The target is exopolysaccharide glucosyl ketal-pyruvate-transferase from Enterobacterales, possibly a single domain of it.

Target sequence: MTKTPSCCRAGRVIDFLGFRRRSAILNFGEGQLKLYYYKSALGNFGDDLNGWLWETLLPGFFDEDDSVRFSGIGTIINTDMPSAKKWIVFGSGIGYGYPPAGFGDADWKIICVRGPLSARVLGLNESQFITDGAAFLNTLAEFKPLAEHERAGTIFILHHNALKQGDWEKSCQQAGITMVSPRGEARAVIQKIRHAKLVLADAMHAAIIADAMRVPWVPMVTSSQINTFNGLTVRKPFVLPTFPP

Starting minibinder: LSDRLRVREVRLRPPGSDGSDDDYRRMYLPFDDEHEPEQEEFARALQDYSSGRGSRDELLRAFRRLIRKMAR

Computed backbone of the complex, before any changes:
Amino acid sequence: MTKTPSCCRAGRVIDFLGFRRRSAILNFGEGQLKLYYYKSALGNFGDDLNGWLWETLLPGFFDEDDSVRFSGIGTIINTDMPSAKKWIVFGSGIGYGYPPAGFGDADWKIICVRGPLSARVLGLNESQFITDGAAFLNTLAEFKPLAEHERAGTIFILHHNALKQGDWEKSCQQAGITMVSPRGEARAVIQKIRHAKLVLADAMHAAIIADAMRVPWVPMVTSSQINTFNGLTVRKPFVLPTFPP
Amino acid sequence: LSDRLRVREVRLRPPGSDGSDDDYRRMYLPFDDEHEPEQEEFARALQDYSSGRGSRDELLRAFRRLIRKMAR
């Protein structure tokens, strides 16, 4: 099978060096993985991490050969996952629906999964689920946690569904809280989290990233639909695997 | 399913903690017999990094080695 060059979508400096990266991908990392993640048309800063994070952490590991797939950040473990000879799972979660047939068999290399539902499907105790891949952001120099005195203000990062509910911008303004859209550019959203003293987190990745940046965070629930997904919030709070400060 | 998937507990101790078990967070890594040396190295590097006793570079090298072996 002839390998094909992979496209790199890394940050501003890497965009300037794009020609070099094409050549480097062919010569480094041996390109054996195909990244699998969800990309929304309107953008979501959590899912959009996949576009650059994995190439940064695993340089040259990705190409277009889909015999081995890497399941990236997101709630994407479901029956839509394409066939592969091998799957590598690092911090993906199970959402609605069912996992693929054979999930957890020998062809599935599971390093970690996100959330208690994923752990239960694997026969683990609900307390044995672990981190999202986004927690590894603090291994990057540009996202190293800041000292507490370098942080300022409180930000509120909404779930994208909350953008249609209520007048959150007005309420935040009146409370002296900076509202941050979940549809902003991923690196910019992460830097706003990094510089904050407190994050009110309605979006799951806001909590994960705040914890990786060692920024205090408080979970928020903006949905009033109690008889749907919010049952998890009432019975069992969302638990993030984090490094303590 | 649980009979095929054992887990390794990794205790993530923050720098400067007094060693109380209440100060640890626990991470559970599914055990992979086929890549046991690489998984052990990754687990150790992760634990060392979290405690401030290991470097970022050691963690990423262990991570990359594990992924490379799993991909083959």

All structures and binding effects here were computed, so they are plausible predictions rather than measurements.

## Candidate 1

V7L + R68I was expected to hurt binding. On the binder's first strand, V7 had rested against target L124, whereas the longer leucine met target L122. On the second helix, I68 kept the arginine's contact with target F61. The binder shifted, and its Y28 left target Q128. Neither change could be blamed individually, and the starting design remained the template.

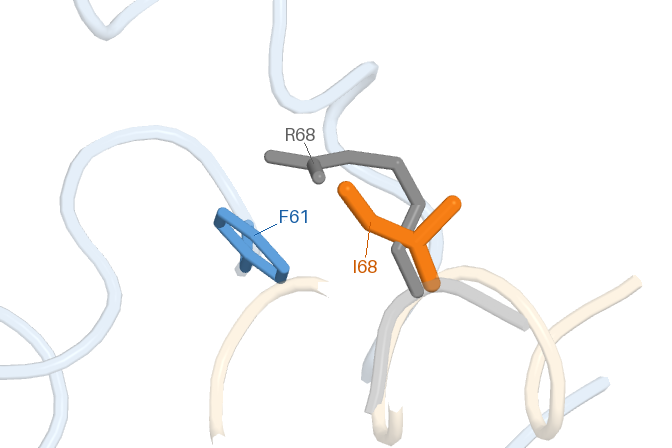
R68I beside target F61, with the old side chain gray, the new one orange and target residues blue. In every panel, a dashed line is a polar contact in that particular model; some don't hold up in repeat predictions, and the text doesn't count them.

## Candidate 2

F42Y + L66M made no appreciable difference to predicted binding. Tyrosine preserved the first helix's aromatic contact with target F136, and methionine settled against target I111, which L66 had only grazed. However, the binder moved and lost the salt bridge from its D32 to target K109. Gains and losses may have cancelled, and the template was kept.

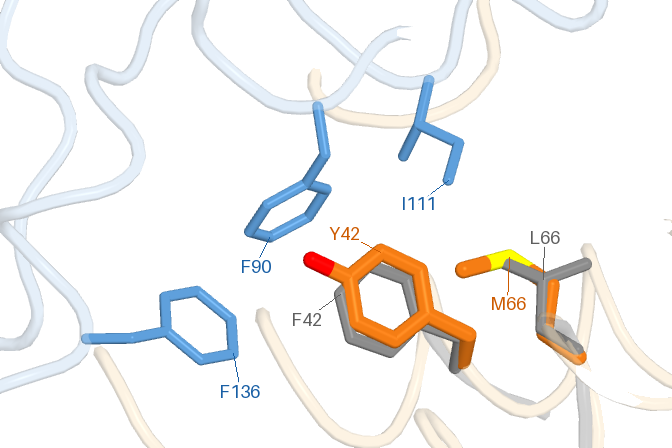
F42Y + L66M with target F90, I111 and F136.

## Candidate 3

L12I + R68S was expected to be neutral and was not carried forward. Binder position 12, on the first strand, had no stable contact with either side chain. Even the small serine at 68 still touched target F61, suggesting that arginine's length and charge were dispensable there.

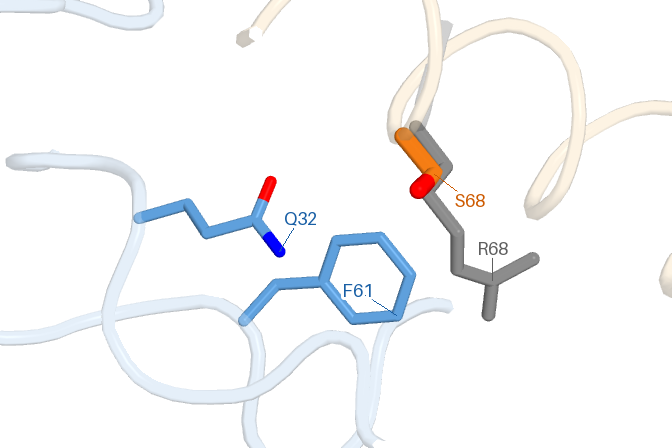
R68S with target Q32 and F61.

## Candidate 4

I67M, on the second helix, was expected to hurt, so isoleucine stayed. I67 had sat among target L58, F61 and I88. Methionine retained those neighbors and also reached target F70 and I111. The wider reach did not explain the setback, though a compact, branched side chain may suit this hydrophobic patch better than a flexible one.

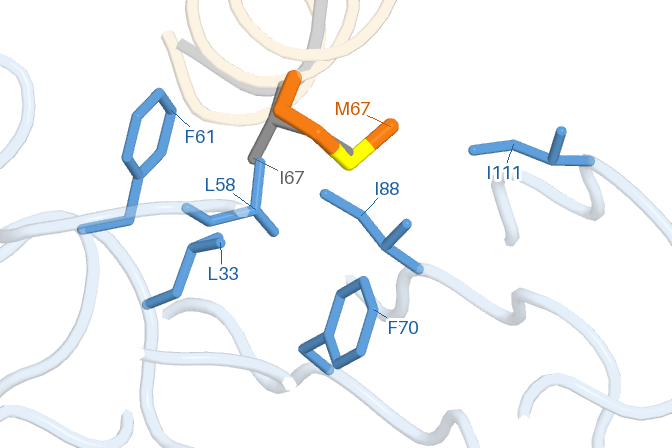
I67M among target L58, F61, F70, I88 and I111.

## Candidate 5

S2A + R64D was expected to hurt badly and was discarded. The variant could not be placed reliably on the target. Binder S2, in the opening loop, had made no lasting contact, but R64 on the second helix had hydrogen-bonded to the backbone of target L57 and lain against P59 and F61. A short, negative aspartate cannot donate that bond, making R64D the likelier, though unproven, cause.

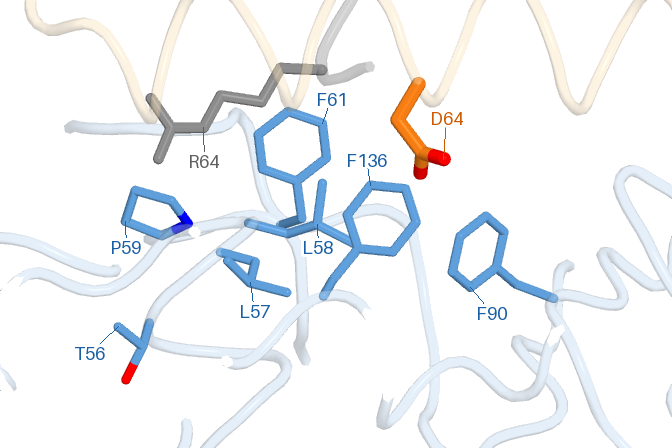
R64D overlaid on the template's pose, near target L57, P59 and F61.

## Candidate 6

With S50A, predicted binding was essentially unchanged, as was the template. This first-helix serine had no consistent partner, and alanine only brushed target T242 and F243 as the binder shifted. The hydroxyl apparently contributed little.

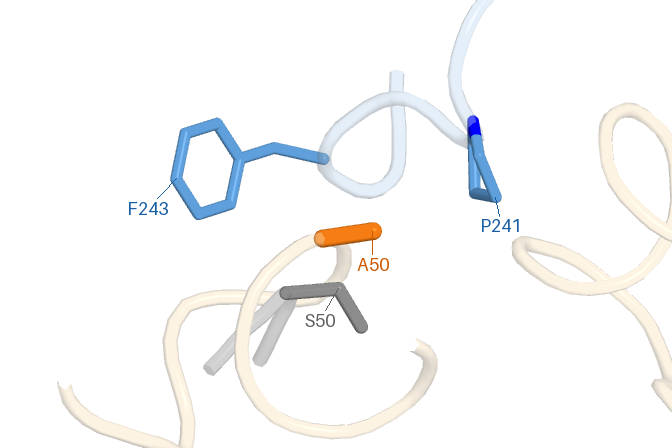
S50A near target P241 and F243.

## Candidate 7

F63K + A71L, both on the second helix, was expected to hurt severely and was dropped. No dependable binding arrangement emerged. Binder F63 had nestled against target L58 and F90, an oily setting poorly suited to lysine's charge. A71 had lightly touched target residues including L33, K86 and I88, where leucine might have been crowded. Either change could have been responsible.

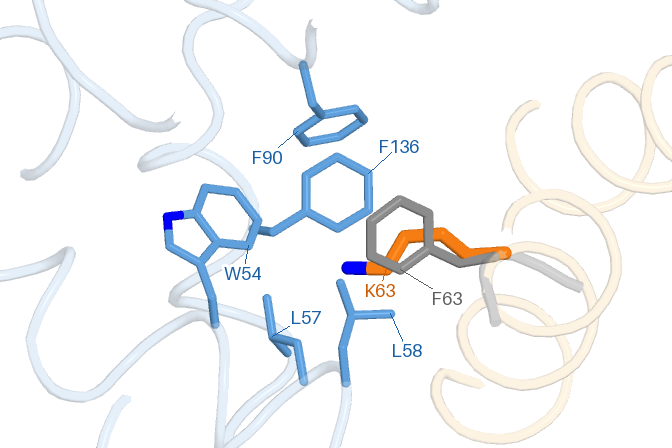
F63K overlaid on the template's pose, near target W54, L58 and F90.

## Candidate 8

R4F + L59Q was also expected to hurt greatly, and it was set aside. Its position on the target was uncertain. Binder R4, in the opening loop, had lacked a stable partner, while L59 on the second helix had only skimmed target F136 and T139. Such sparse contacts did not account for so large a loss.

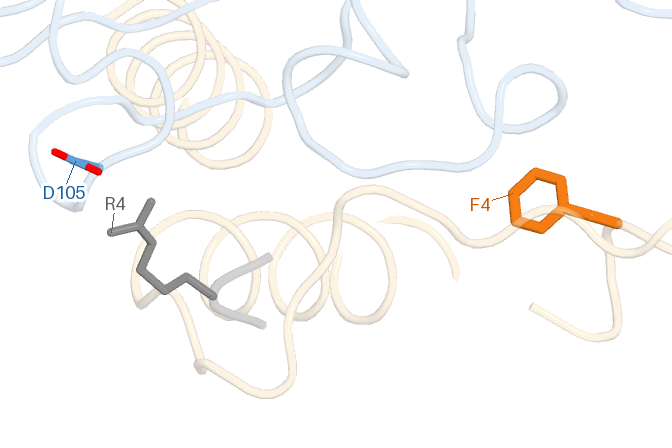
R4F overlaid on the template's pose, near target D105.

## Candidate 9

L12M was expected neither to help nor to hurt, so leucine was retained. Methionine reached from the binder's first strand to target P241, a new contact that brought no evident benefit. Like the earlier isoleucine, it suggested that this position tolerated different hydrophobic side chains.

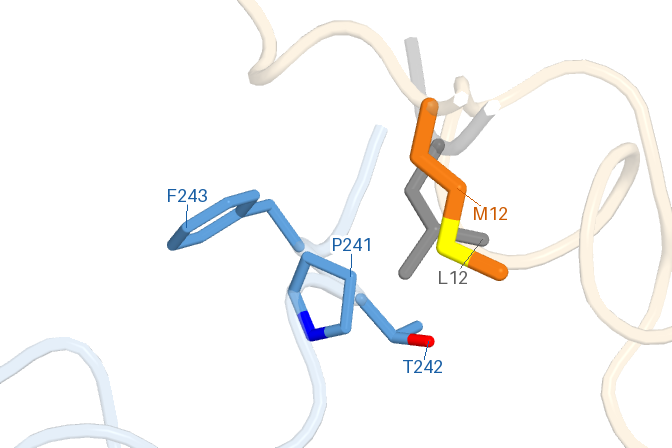
L12M with target P241, T242 and F243.

## Candidate 10

V7N left predicted binding about level and was not adopted. Asparagine gave up valine's contact with target L124 and only grazed Q128. The binder shifted, bringing its F42, F63 and L66 against target F90, W54 and I111, respectively. These contacts may have compensated, or valine's contribution may simply have been small.

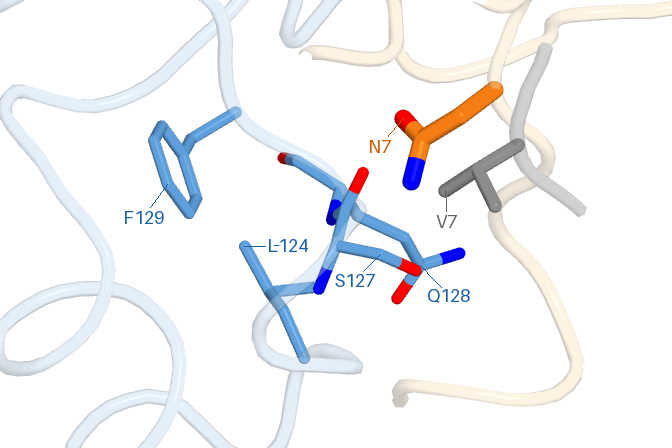
V7N with target L124, S127, Q128 and F129.

## Candidate 11

L1V + R64I was expected to hurt substantially, leaving the template in place. The binder's terminal L1 had leaned on target G104, V121 and L122, while valine scarcely reached G123. I64 still touched target F61 but lost P59 and the hydrogen bond to the L57 backbone. Both R64 replacements had now fared very poorly, pointing toward a need for arginine, although each had come with another change.

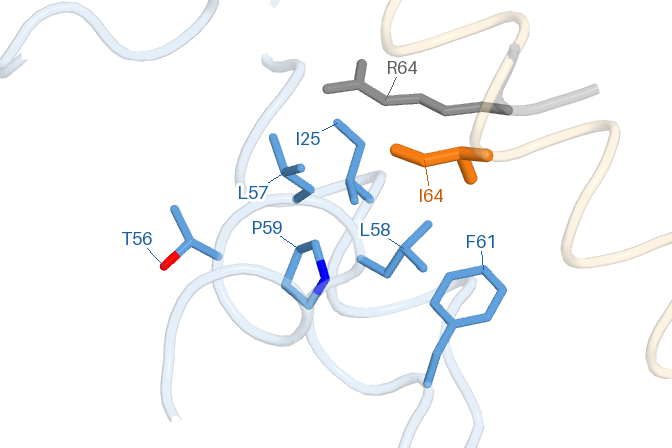
R64I with target L57, P59 and F61.

## Candidate 12

L59N alone was expected to hurt and went no further. Asparagine lost leucine's light touch on target F136 and remained only loosely near T139, while binder I67 came away from target I88. Leucine may have helped seat the second helix, a role that a polar residue would fill poorly. That would also fit the earlier result involving L59Q.

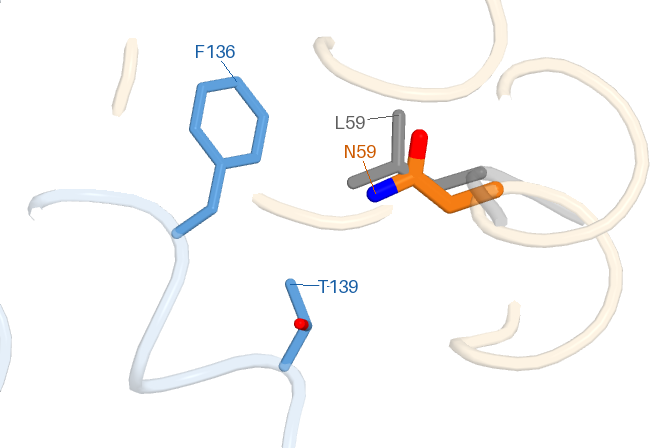
L59N with target F136 and T139.

## Candidate 13

L5W + R56A was expected to help and became the new template. In the opening loop, L5 had rested on target L122. Tryptophan, with its broad ring and NH donor, also covered target G104 and I110 and hydrogen-bonded to the G104 backbone. Neighboring binder R4 gained hydrogen bonds to the backbones of target G104, D105 and W108.

On the second helix, A56 still touched target T139 but lacked arginine's bond to its backbone. The salt bridge from binder D32 to target K109 also disappeared. Better anchoring of the loop plausibly outweighed these losses, but neither change was tested alone.

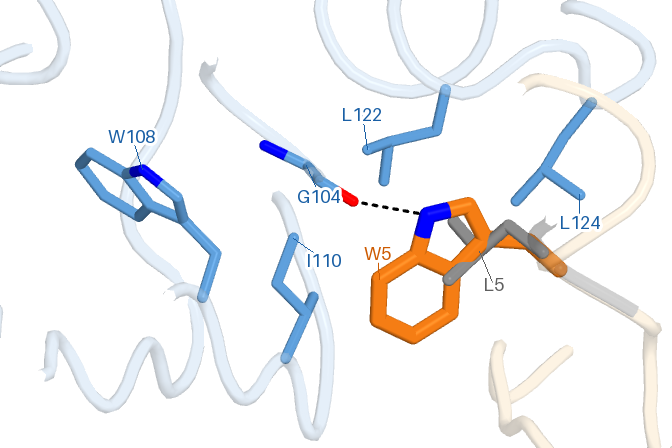
L5W with target G104, W108, I110, L122 and L124.

## Candidate 14

R4K + L59W was expected to hurt relative to the new template, which was kept. Despite having the same charge, lysine made none of R4's backbone bonds and barely reached target G104, perhaps because it lacked arginine's broad hydrogen-bonding head. Binder W5 also lost its G104 bond and its contact with target L122. W59 touched target T139 as well as leucine's partner F136, but its bulk could have carried a separate cost.

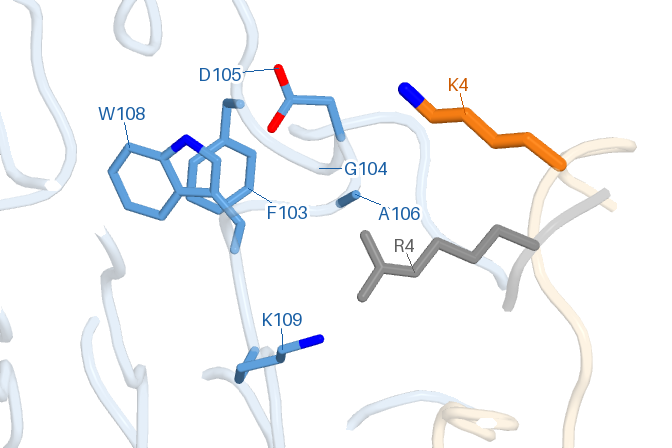
R4K with target G104, D105, W108 and K109.

## Candidate 15

P30I was expected to help, and it was carried forward. On the binder's second strand, proline had lain against target I110, I111, C112 and I130. Isoleucine met target I110, I111, V113 and L124 and formed a backbone-to-backbone hydrogen bond with I111. Proline has no backbone NH, so its replacement probably let the strand pair more fully with the target.

Farther away, binder P14 reached target P145, and binder D23 and R25 engaged target R214. Binder W5 lost its hydrogen bond to target G104, yet the predicted balance was favorable.

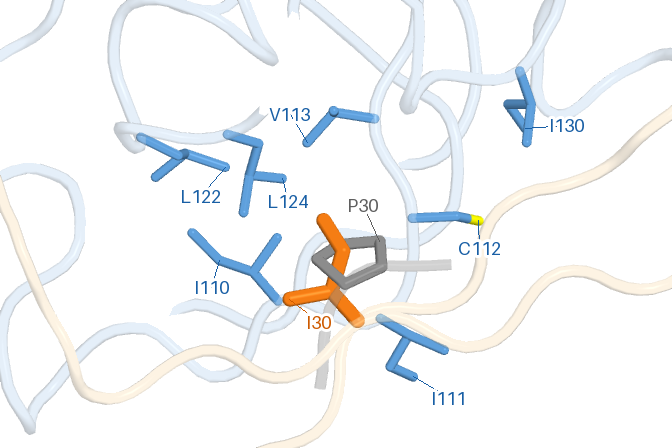
P30I with target I110, I111, V113 and L124.

## What this target wants

The best design combined L5W + P30I + R56A. Its modelled interface was confident, and it was expected to bind far better than the starting design.

Final sequence: LSDRWRVREVRLRPPGSDGSDDDYRRMYLIFDDEHEPEQEEFARALQDYSSGRGSADELLRAFRRLIRKMAR

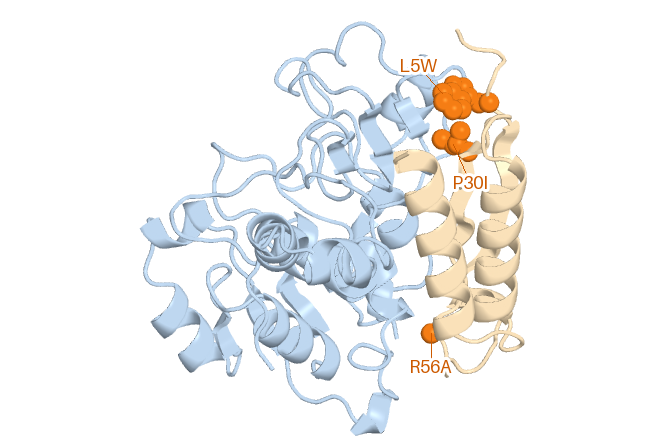
The final complex, with the target pale blue, the binder pale orange and the side chains changed from the start as orange spheres.

The predictions favored a branched hydrophobic residue with a free backbone NH at binder position 30, beside target I110 and I111. In the opening loop, they favored tryptophan at 5 against target I110 and L122, with arginine at 4 bonding to the nearby target backbone, although that evidence came from paired changes.

On the second helix, the predictions favored keeping L59, F63 and I67 against the hydrophobic surface formed by target L58, F61, I88, F90 and F136, with R64 bonding to the L57 backbone. Binder F42, L46, Y49 and M70 also supported the modelled interface, though their individual contributions were not isolated. Positions 7, 12, 50 and 68 tolerated at least some substitution.

The predictions argued against proline at 30, a polar residue at 59 and methionine at 67, and less certainly against a charge at 63 or replacing either R4 or R64. Extra contacts alone did not reliably improve predicted binding, and both gains paired hydrophobic packing with new hydrogen bonds to the target's backbone.